The target is a toxin of the MqsR family, part of a type II toxin-antitoxin system in an unclassified Variovorax; the sequence may cover just one domain. The site is a largely helical patch bordered by loops, and the binder is a nanobody of 119 residues.

Target sequence: MLRLGRISFKPDDSAMEKSKPRWSLSVVRALAVEGRWAVSHSALAGAARLGLDAAGLLRLVMALGSADFHRSMNRAADRRSWQDVYRTAGATGCVELKLSAQAELLIASCQACRP

Starting nanobody: QVQLVESGGGLVQAGGSLRLSCAASGITPSIRLMGWYRQAPGKERELVAGINLNDGYTYYADSVKGRFTISRDNAKNTVYLQMNSLKPEDTAVYYCAADDPRRYSDSYWGQGTQVTVSS

Structure prediction before any mutation:
Amino acid sequence: MLRLGRISFKPDDSAMEKSKPRWSLSVVRALAVEGRWAVSHSALAGAARLGLDAAGLLRLVMALGSADFHRSMNRAADRRSWQDVYRTAGATGCVELKLSAQAELLIASCQACRP
Amino acid sequence: QVQLVESGGGLVQAGGSLRLSCAASGITPSIRLMGWYRQAPGKERELVAGINLNDGYTYYADSVKGRFTISRDNAKNTVYLQMNSLKPEDTAVYYCAADDPRRYSDSYWGQGTQVTVSS
Repeated sequence: MLRLGRISFKPDDSAMEKSKPRWSLSVVRALAVEGRWAVSHSALAGAARLGLDAAGLLRLVMALGSADFHRSMNRAADRRSWQDVYRTAGATGCVELKLSAQAELLIASCQACRP
Repeated sequence: QVQLVESGGGLVQAGGSLRLSCAASGITPSIRLMGWYRQAPGKERELVAGINLNDGYTYYADSVKGRFTISRDNAKNTVYLQMNSLKPEDTAVYYCAADDPRRYSDSYWGQGTQVTVSS
């Protein structure tokens, strides 16, 4: 007689990864232009290390194209934790941005791309 | 050596139209945004309209939506601002700008062209 085992559910960020952005760049850009955007403290700190102020971050977002999209990921079990990851050229090399656009545009992370 | 030269400014009565041109030279593929900013006396420079050079996405300040249209001529590296239904509040020096990701805080700027809208 086979024993029924429990299936353990463990979130896997790579399994939650998507090849399409959660929010279109049209939506992202519209929120930015409407002034409905914010930058997290960690994104501001990361941007400063790269020579970016908040205005520079906004211009970087407005310059994004679909080819810059890297992946979409969810770091939590709920559907409200999605982030779109973009990689683009910056003054000191590749820059990685993490964005969400629920009620407003949030620039959640800005850092140098990892190898 | 990006160079931006604005033209087309002038004096116009309220309700009138003007078309600004920005002739760009030295544009590289790394420059992804061009646009128009304006500065009225005693005010800070503000965005008027912009265009993403890679996919053609256009965006506008609320104060000009429906009245102004940004466009480009890919063959000539020229960006235009068609300004219709002009108001005295539109009076400003208009600047063409080009953004290179490598110059985050420091866009390339033209010298500006004056637009004056009389009532």

Numbering runs sequentially along each chain, without an antibody scheme. Nothing here is measured: every structure and every change in binding is a computed prediction.

At the outset, the nanobody's CDR1 lies against target M62 and A63, CDR2 reaches across to target R29 and V33, and CDR3 meets target L52, R59 and the loop around A91. Each round makes substitutions in the best design so far, the incumbent, and is judged against it.

Round 1 tries R32E/R102T. In CDR1, R32 rests on target A63 and forms a salt bridge with target D68; in CDR3, R102 touches target A91. Following these substitutions, the nanobody is predicted to bind far less tightly. It has no reliable placement on the target. Glutamate would face D68 with a like charge, a plausible cause, though the two changes cannot be separated.

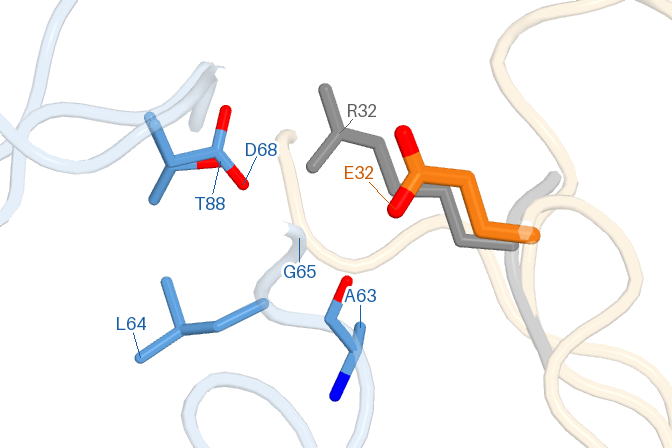
R32E laid onto the earlier pose near target A63, D68 and T88, with the old side chain gray, the new one orange and target residues blue. Each close-up shows one of several predicted models, with close polar atoms joined by dashes; the text goes by what most predictions agree on, which may be fewer bonds.

Round 2 makes R102L alone, replacing the arginine beside target A91. This leaves the predicted hold tighter, and the variant becomes the incumbent. Leucine packs against target A89, G90 and V95, and its backbone hydrogen-bonds to target T92. Binder P101 gains contact with target A63, while binder Y104 leaves target G90 and A91. A compact hydrocarbon side chain probably suits this mostly nonpolar patch better than a long, charged one.

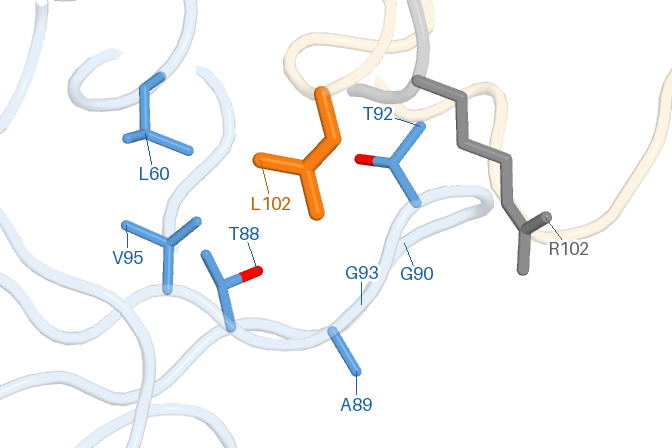
R102L near target A89, G90, T92 and V95.

Round 3 pairs L102I/Y104W in CDR3, where L102 has the contacts just described and Y104 now lies on target L50 and G51. With both in place, the target is predicted to be engaged about as well as by the incumbent, which stays. Isoleucine keeps target G90 and V95 but loses A89 and T92. Tryptophan lies across target L52, G56, R59 and L60, hydrogen-bonding to the G56 backbone. Gains and losses may cancel.

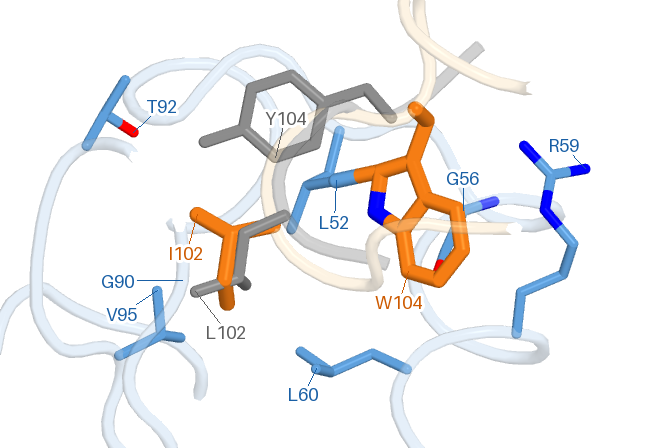
L102I/Y104W among target L52, G56, R59, L60, G90 and V95.

Round 4, Y104G, removes the ring that rests on target L50 and G51. The resulting nanobody is expected to bind more tightly, and it takes over as incumbent. The glycine backbone hydrogen-bonds to target R59, although binder Y57 loses touch with target S26. The ring is evidently dispensable, and glycine's flexibility may let the loop settle against the helix.

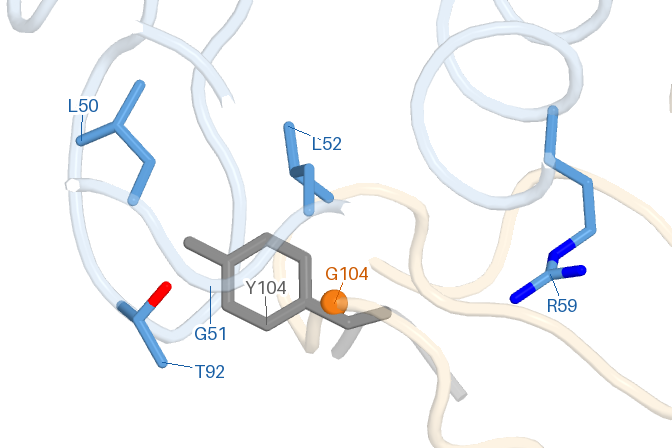
Y104G near target L50, G51 and R59.

Round 5 tests R32N. Besides its contacts with target A63 and D68, R32 now hydrogen-bonds to target T88 and the A89 backbone. The substitution leaves the modelled hold much looser. Asparagine retains only A63, and CDR3 trades some packing for new hydrogen bonds. A short, neutral side chain apparently cannot replace arginine's reach and charge.

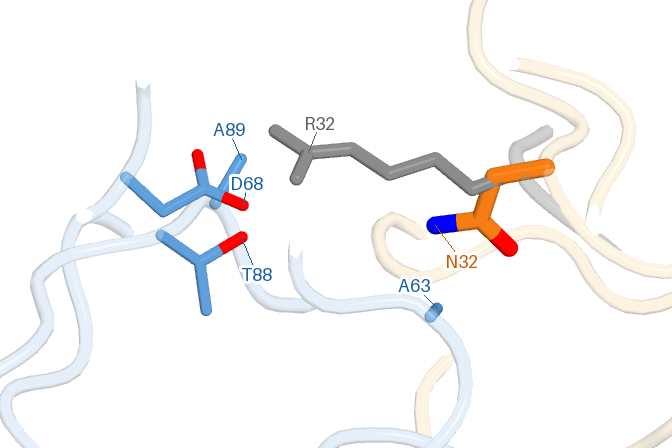
R32N beside target A63, D68, T88 and A89.

Round 6 makes L33V in CDR1, where leucine sits against target R59, M62 and A63. With valine in place, predicted engagement is worse than the incumbent's. Only the A63 contact survives; binder R32 also loses its bonds to target T88 and A89, and binder Y57 leaves target M62. Valine is still hydrophobic but probably too short to span this face of the helix.

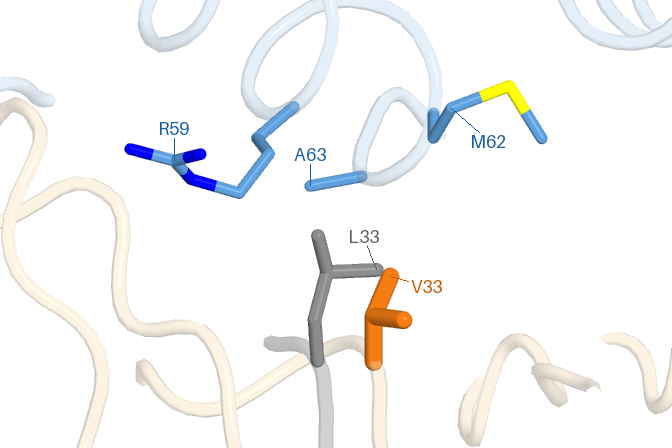
L33V against target R59, M62 and A63.

Round 7 turns to CDR2 with N52L, replacing an asparagine that hydrogen-bonds to the backbone of target M62. Following N52L, computed binding is far weaker. No dependable pose emerges. Leucine is similar in size but has no amide, so it would likely cover a backbone polar group without satisfying it.

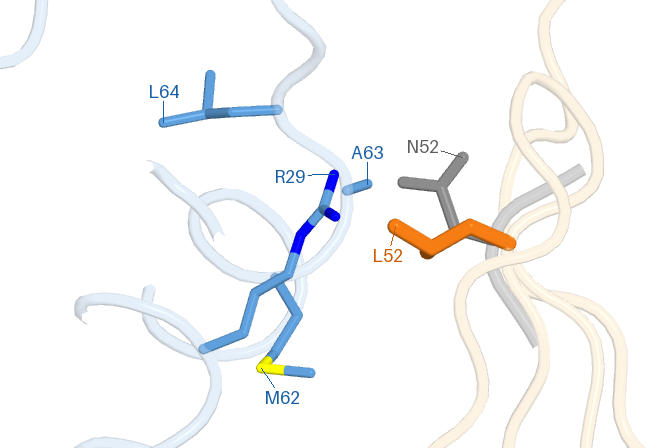
N52L near target R29, M62, A63 and L64.

Round 8 combines S30M/R32T in CDR1. S30 touches target G90, and R32 links target A63, D68, T88 and A89. The pair leaves the predicted hold far looser, and the nanobody's position becomes uncertain. Losing the arginine could be enough, as round 5 suggests, so little can be concluded about methionine.

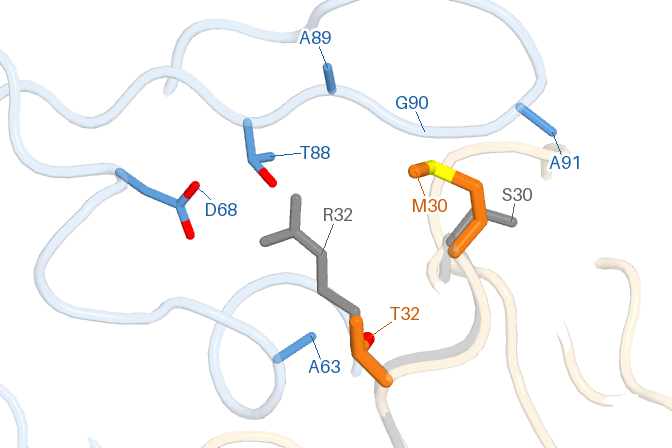
S30M/R32T laid onto the earlier pose near target D68, T88, A89 and G90.

Round 9 tries P101G/G104A in CDR3. P101 packs against target L60 and A63, while the G104 backbone bonds to target R59. In the model, this variant engages the target far worse than the incumbent does. G101 makes a backbone hydrogen bond with L60 but lacks the proline's packing, and A104 only grazes R59. Both substitutions alter the shapes a loop can adopt, and either could be responsible.

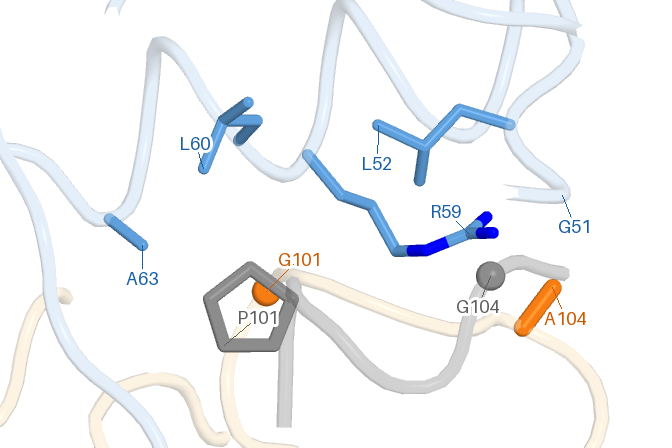
P101G/G104A near target R59, L60 and A63.

Round 10 makes N52K/G104A, changing the residues that hydrogen-bond to the target M62 backbone and to target R59, respectively. This nanobody is predicted to bind much less tightly, and no convincing complex forms. Lysine may be too long for the asparagine's spot and would bring positive charge near target R29, but the alanine may contribute too.

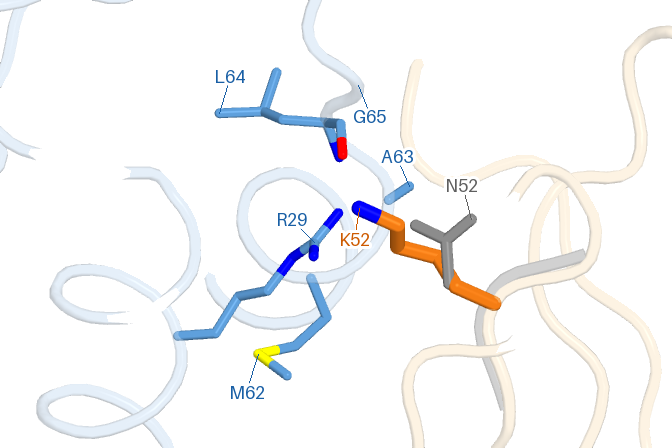
N52K laid onto the earlier pose near target R29, M62 and L64.

Round 11 tests D55N, at the CDR2 aspartate that forms a salt bridge with target R29. It leaves the computed hold far looser, with no trustworthy pose. Asparagine keeps nearly the same shape while dropping the charge, which suggests that the charge itself matters here.

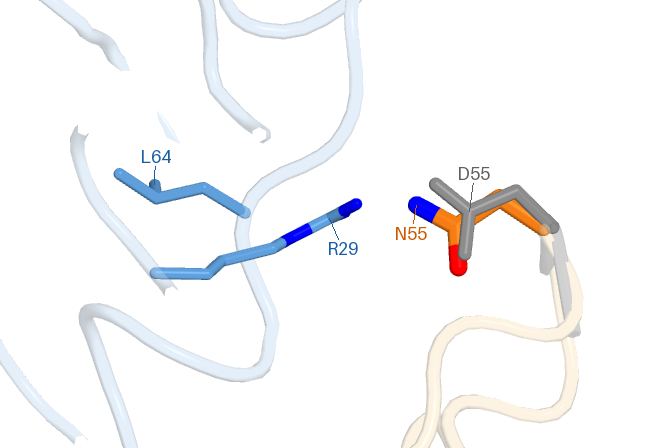
D55N laid onto the earlier pose beside target R29 and L64.

Round 12 pairs N54R/S105N. In CDR2, N54 has no consistent contact with the target; in CDR3, S105 hydrogen-bonds to target D53. With these in place, the target is predicted to be engaged far better, and both are carried forward. R54 bonds to the target A63 backbone and takes over the salt bridge with target D68 from binder R32. N105 packs on target L52 and D53 and bonds to the backbones of target G51 and D53, while its own backbone replaces binder G104 as a partner for target R59. Both longer side chains reach new polar partners, but their shares of the gain are unknown.

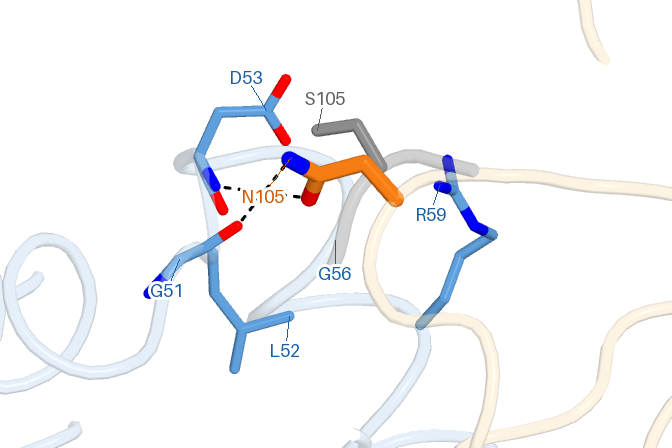
S105N among target G51, L52, D53 and R59.

Round 13 tries D55S/L102D. D55 pairs with target R29, and L102 packs on target A89 and G90. Following these substitutions, binding is expected to be far weaker. The model cannot place the nanobody with confidence. One change removes a salt bridge and the other puts charge on a nonpolar patch; either could explain it.

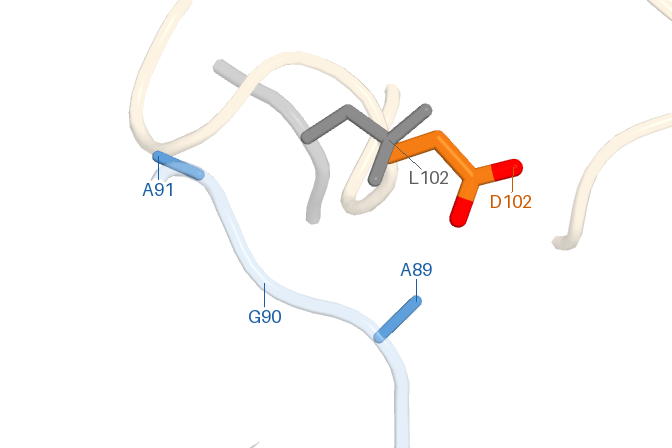
L102D laid onto the earlier pose by target A89, G90 and A91.

Round 14, D55E, lengthens the acidic partner of target R29 by one carbon. This leaves the predicted hold much looser. Glutamate abandons R29 for target G65 and the S66 backbone, and binder R54 cedes its bonds with target A63 and D68 to binder R32. Taken with round 11, this suggests the position needs both aspartate's charge and its length.

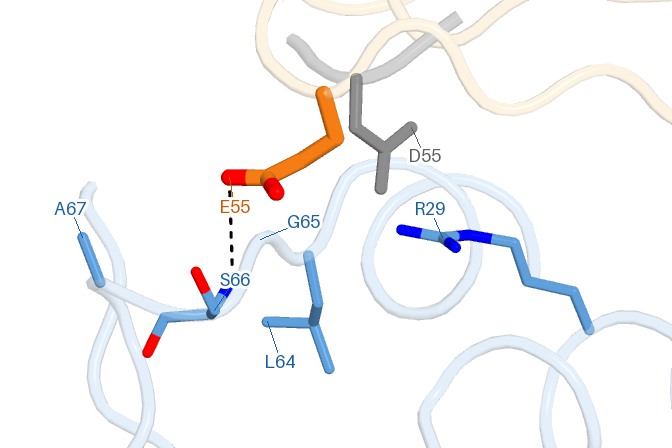
D55E near target R29, G65 and S66.

Round 15 makes D99G/D106Y in CDR3. D99 packs against target R59 and forms a salt bridge with it, whereas D106 just brushes it. With this pair in place, modelled engagement is far worse. G99 has no lasting contact, Y106 lies against R59, and binder N105 loses its backbone bond to that arginine. Aromatic packing seems a poor exchange for two negative charges near R59, though neither substitution is tested alone.

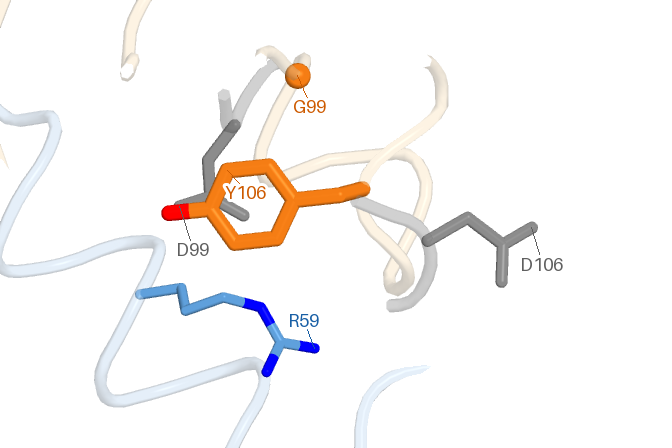
D99G/D106Y around target R59.

Round 16 combines N52W/D106V. N52 now bonds to the backbones of both target M62 and L64, and D106 is at the fringe of target R59. The variant is predicted to bind far less tightly and finds no settled pose. Tryptophan is probably too bulky to reproduce the amide's bonds, in keeping with the other changes at 52, although valine's part is unresolved.

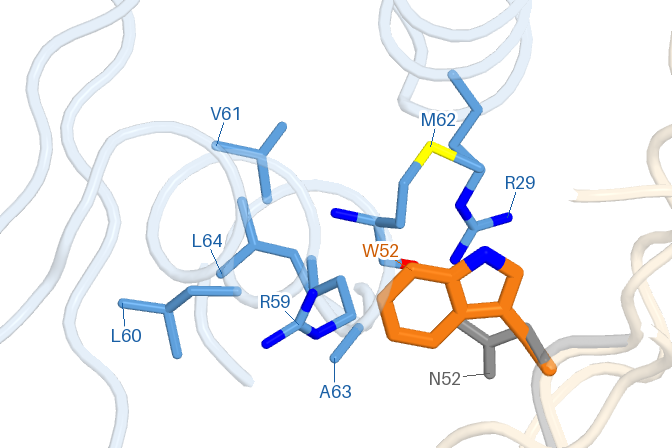
N52W laid onto the earlier pose near target R29, M62, A63 and L64.

Round 17 tests Y59K/L102Y. In CDR2, Y59 covers target V33 and M62; in CDR3, L102 sits on target A89 and G90. Together they leave the expected hold far looser, with no credible binding arrangement. Lysine would be a poor cover for hydrophobic residues, and tyrosine may crowd the leucine's niche, but the blame cannot be divided.

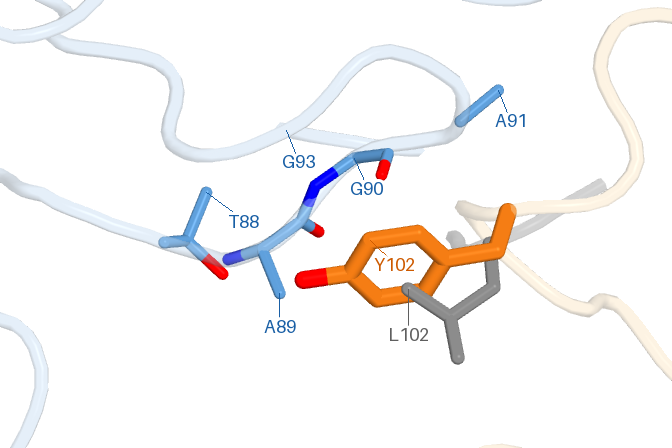
L102Y laid onto the earlier pose near target A89, G90 and A91.

Round 18 makes Y57Q in CDR2, where the tyrosine lies against target S26 and R29. With glutamine in place, the target is predicted to be engaged about as well as by the incumbent, which is kept. Q57 hydrogen-bonds to R29. Binder L47 and N52 gain packing on target V33 and R29, respectively, while binder D62 comes close to the like-charged target E34. A polar contact can apparently stand in for the ring here.

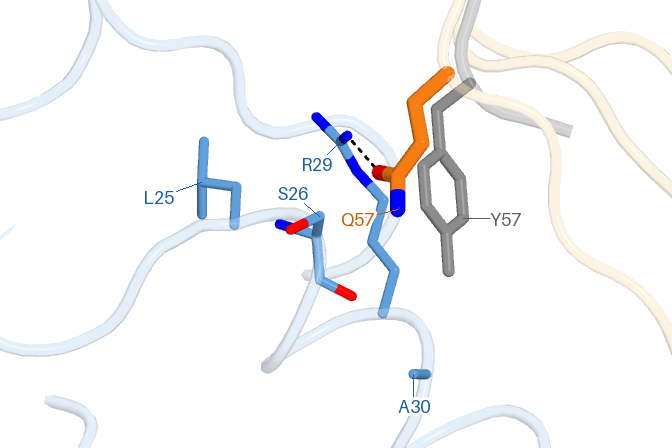
Y57Q beside target S26 and R29.

The best design overall comes from round 12 and carries N54R/R102L/Y104G/S105N. It is predicted to bind far better than the starting nanobody, with a confidently modelled interface.

Final nanobody: QVQLVESGGGLVQAGGSLRLSCAASGITPSIRLMGWYRQAPGKERELVAGINLRDGYTYYADSVKGRFTISRDNAKNTVYLQMNSLKPEDTAVYYCAADDPLRGNDSYWGQGTQVTVSS

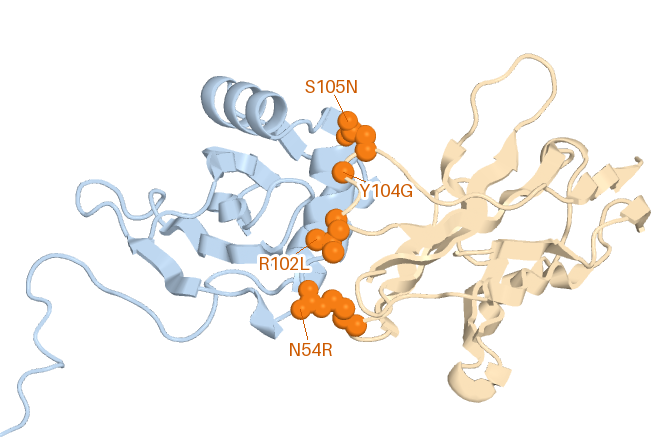
The final complex, with the target pale blue, the nanobody pale orange and side chains that differ from the start as orange spheres.

For this target, the predictions favor a binder that covers the helix around target M62 and A63 while pairing with the charges nearby. That means aspartate at binder 55 for target R29, aspartate at 99 for target R59, and an arginine reaching target D68, from 54 in the best design. Arginine at binder 32 is also worth keeping, although it is only varied while it holds that salt bridge. Asparagines at binder 52 and 105 suit the target's exposed backbone.

For packing, the predictions favor leucine at binder 33 on the helix and leucine at 102 on target A89 and G90, with glycine at 104 to let CDR3 settle. Tyrosine at binder 59 and proline at 101 appear useful, on the evidence of paired substitutions only, while 57 accepts tyrosine or glutamine. They argue against neutralizing or lengthening binder D55, replacing N52 with a hydrophobic or long side chain, shortening L33, and placing charge at 102.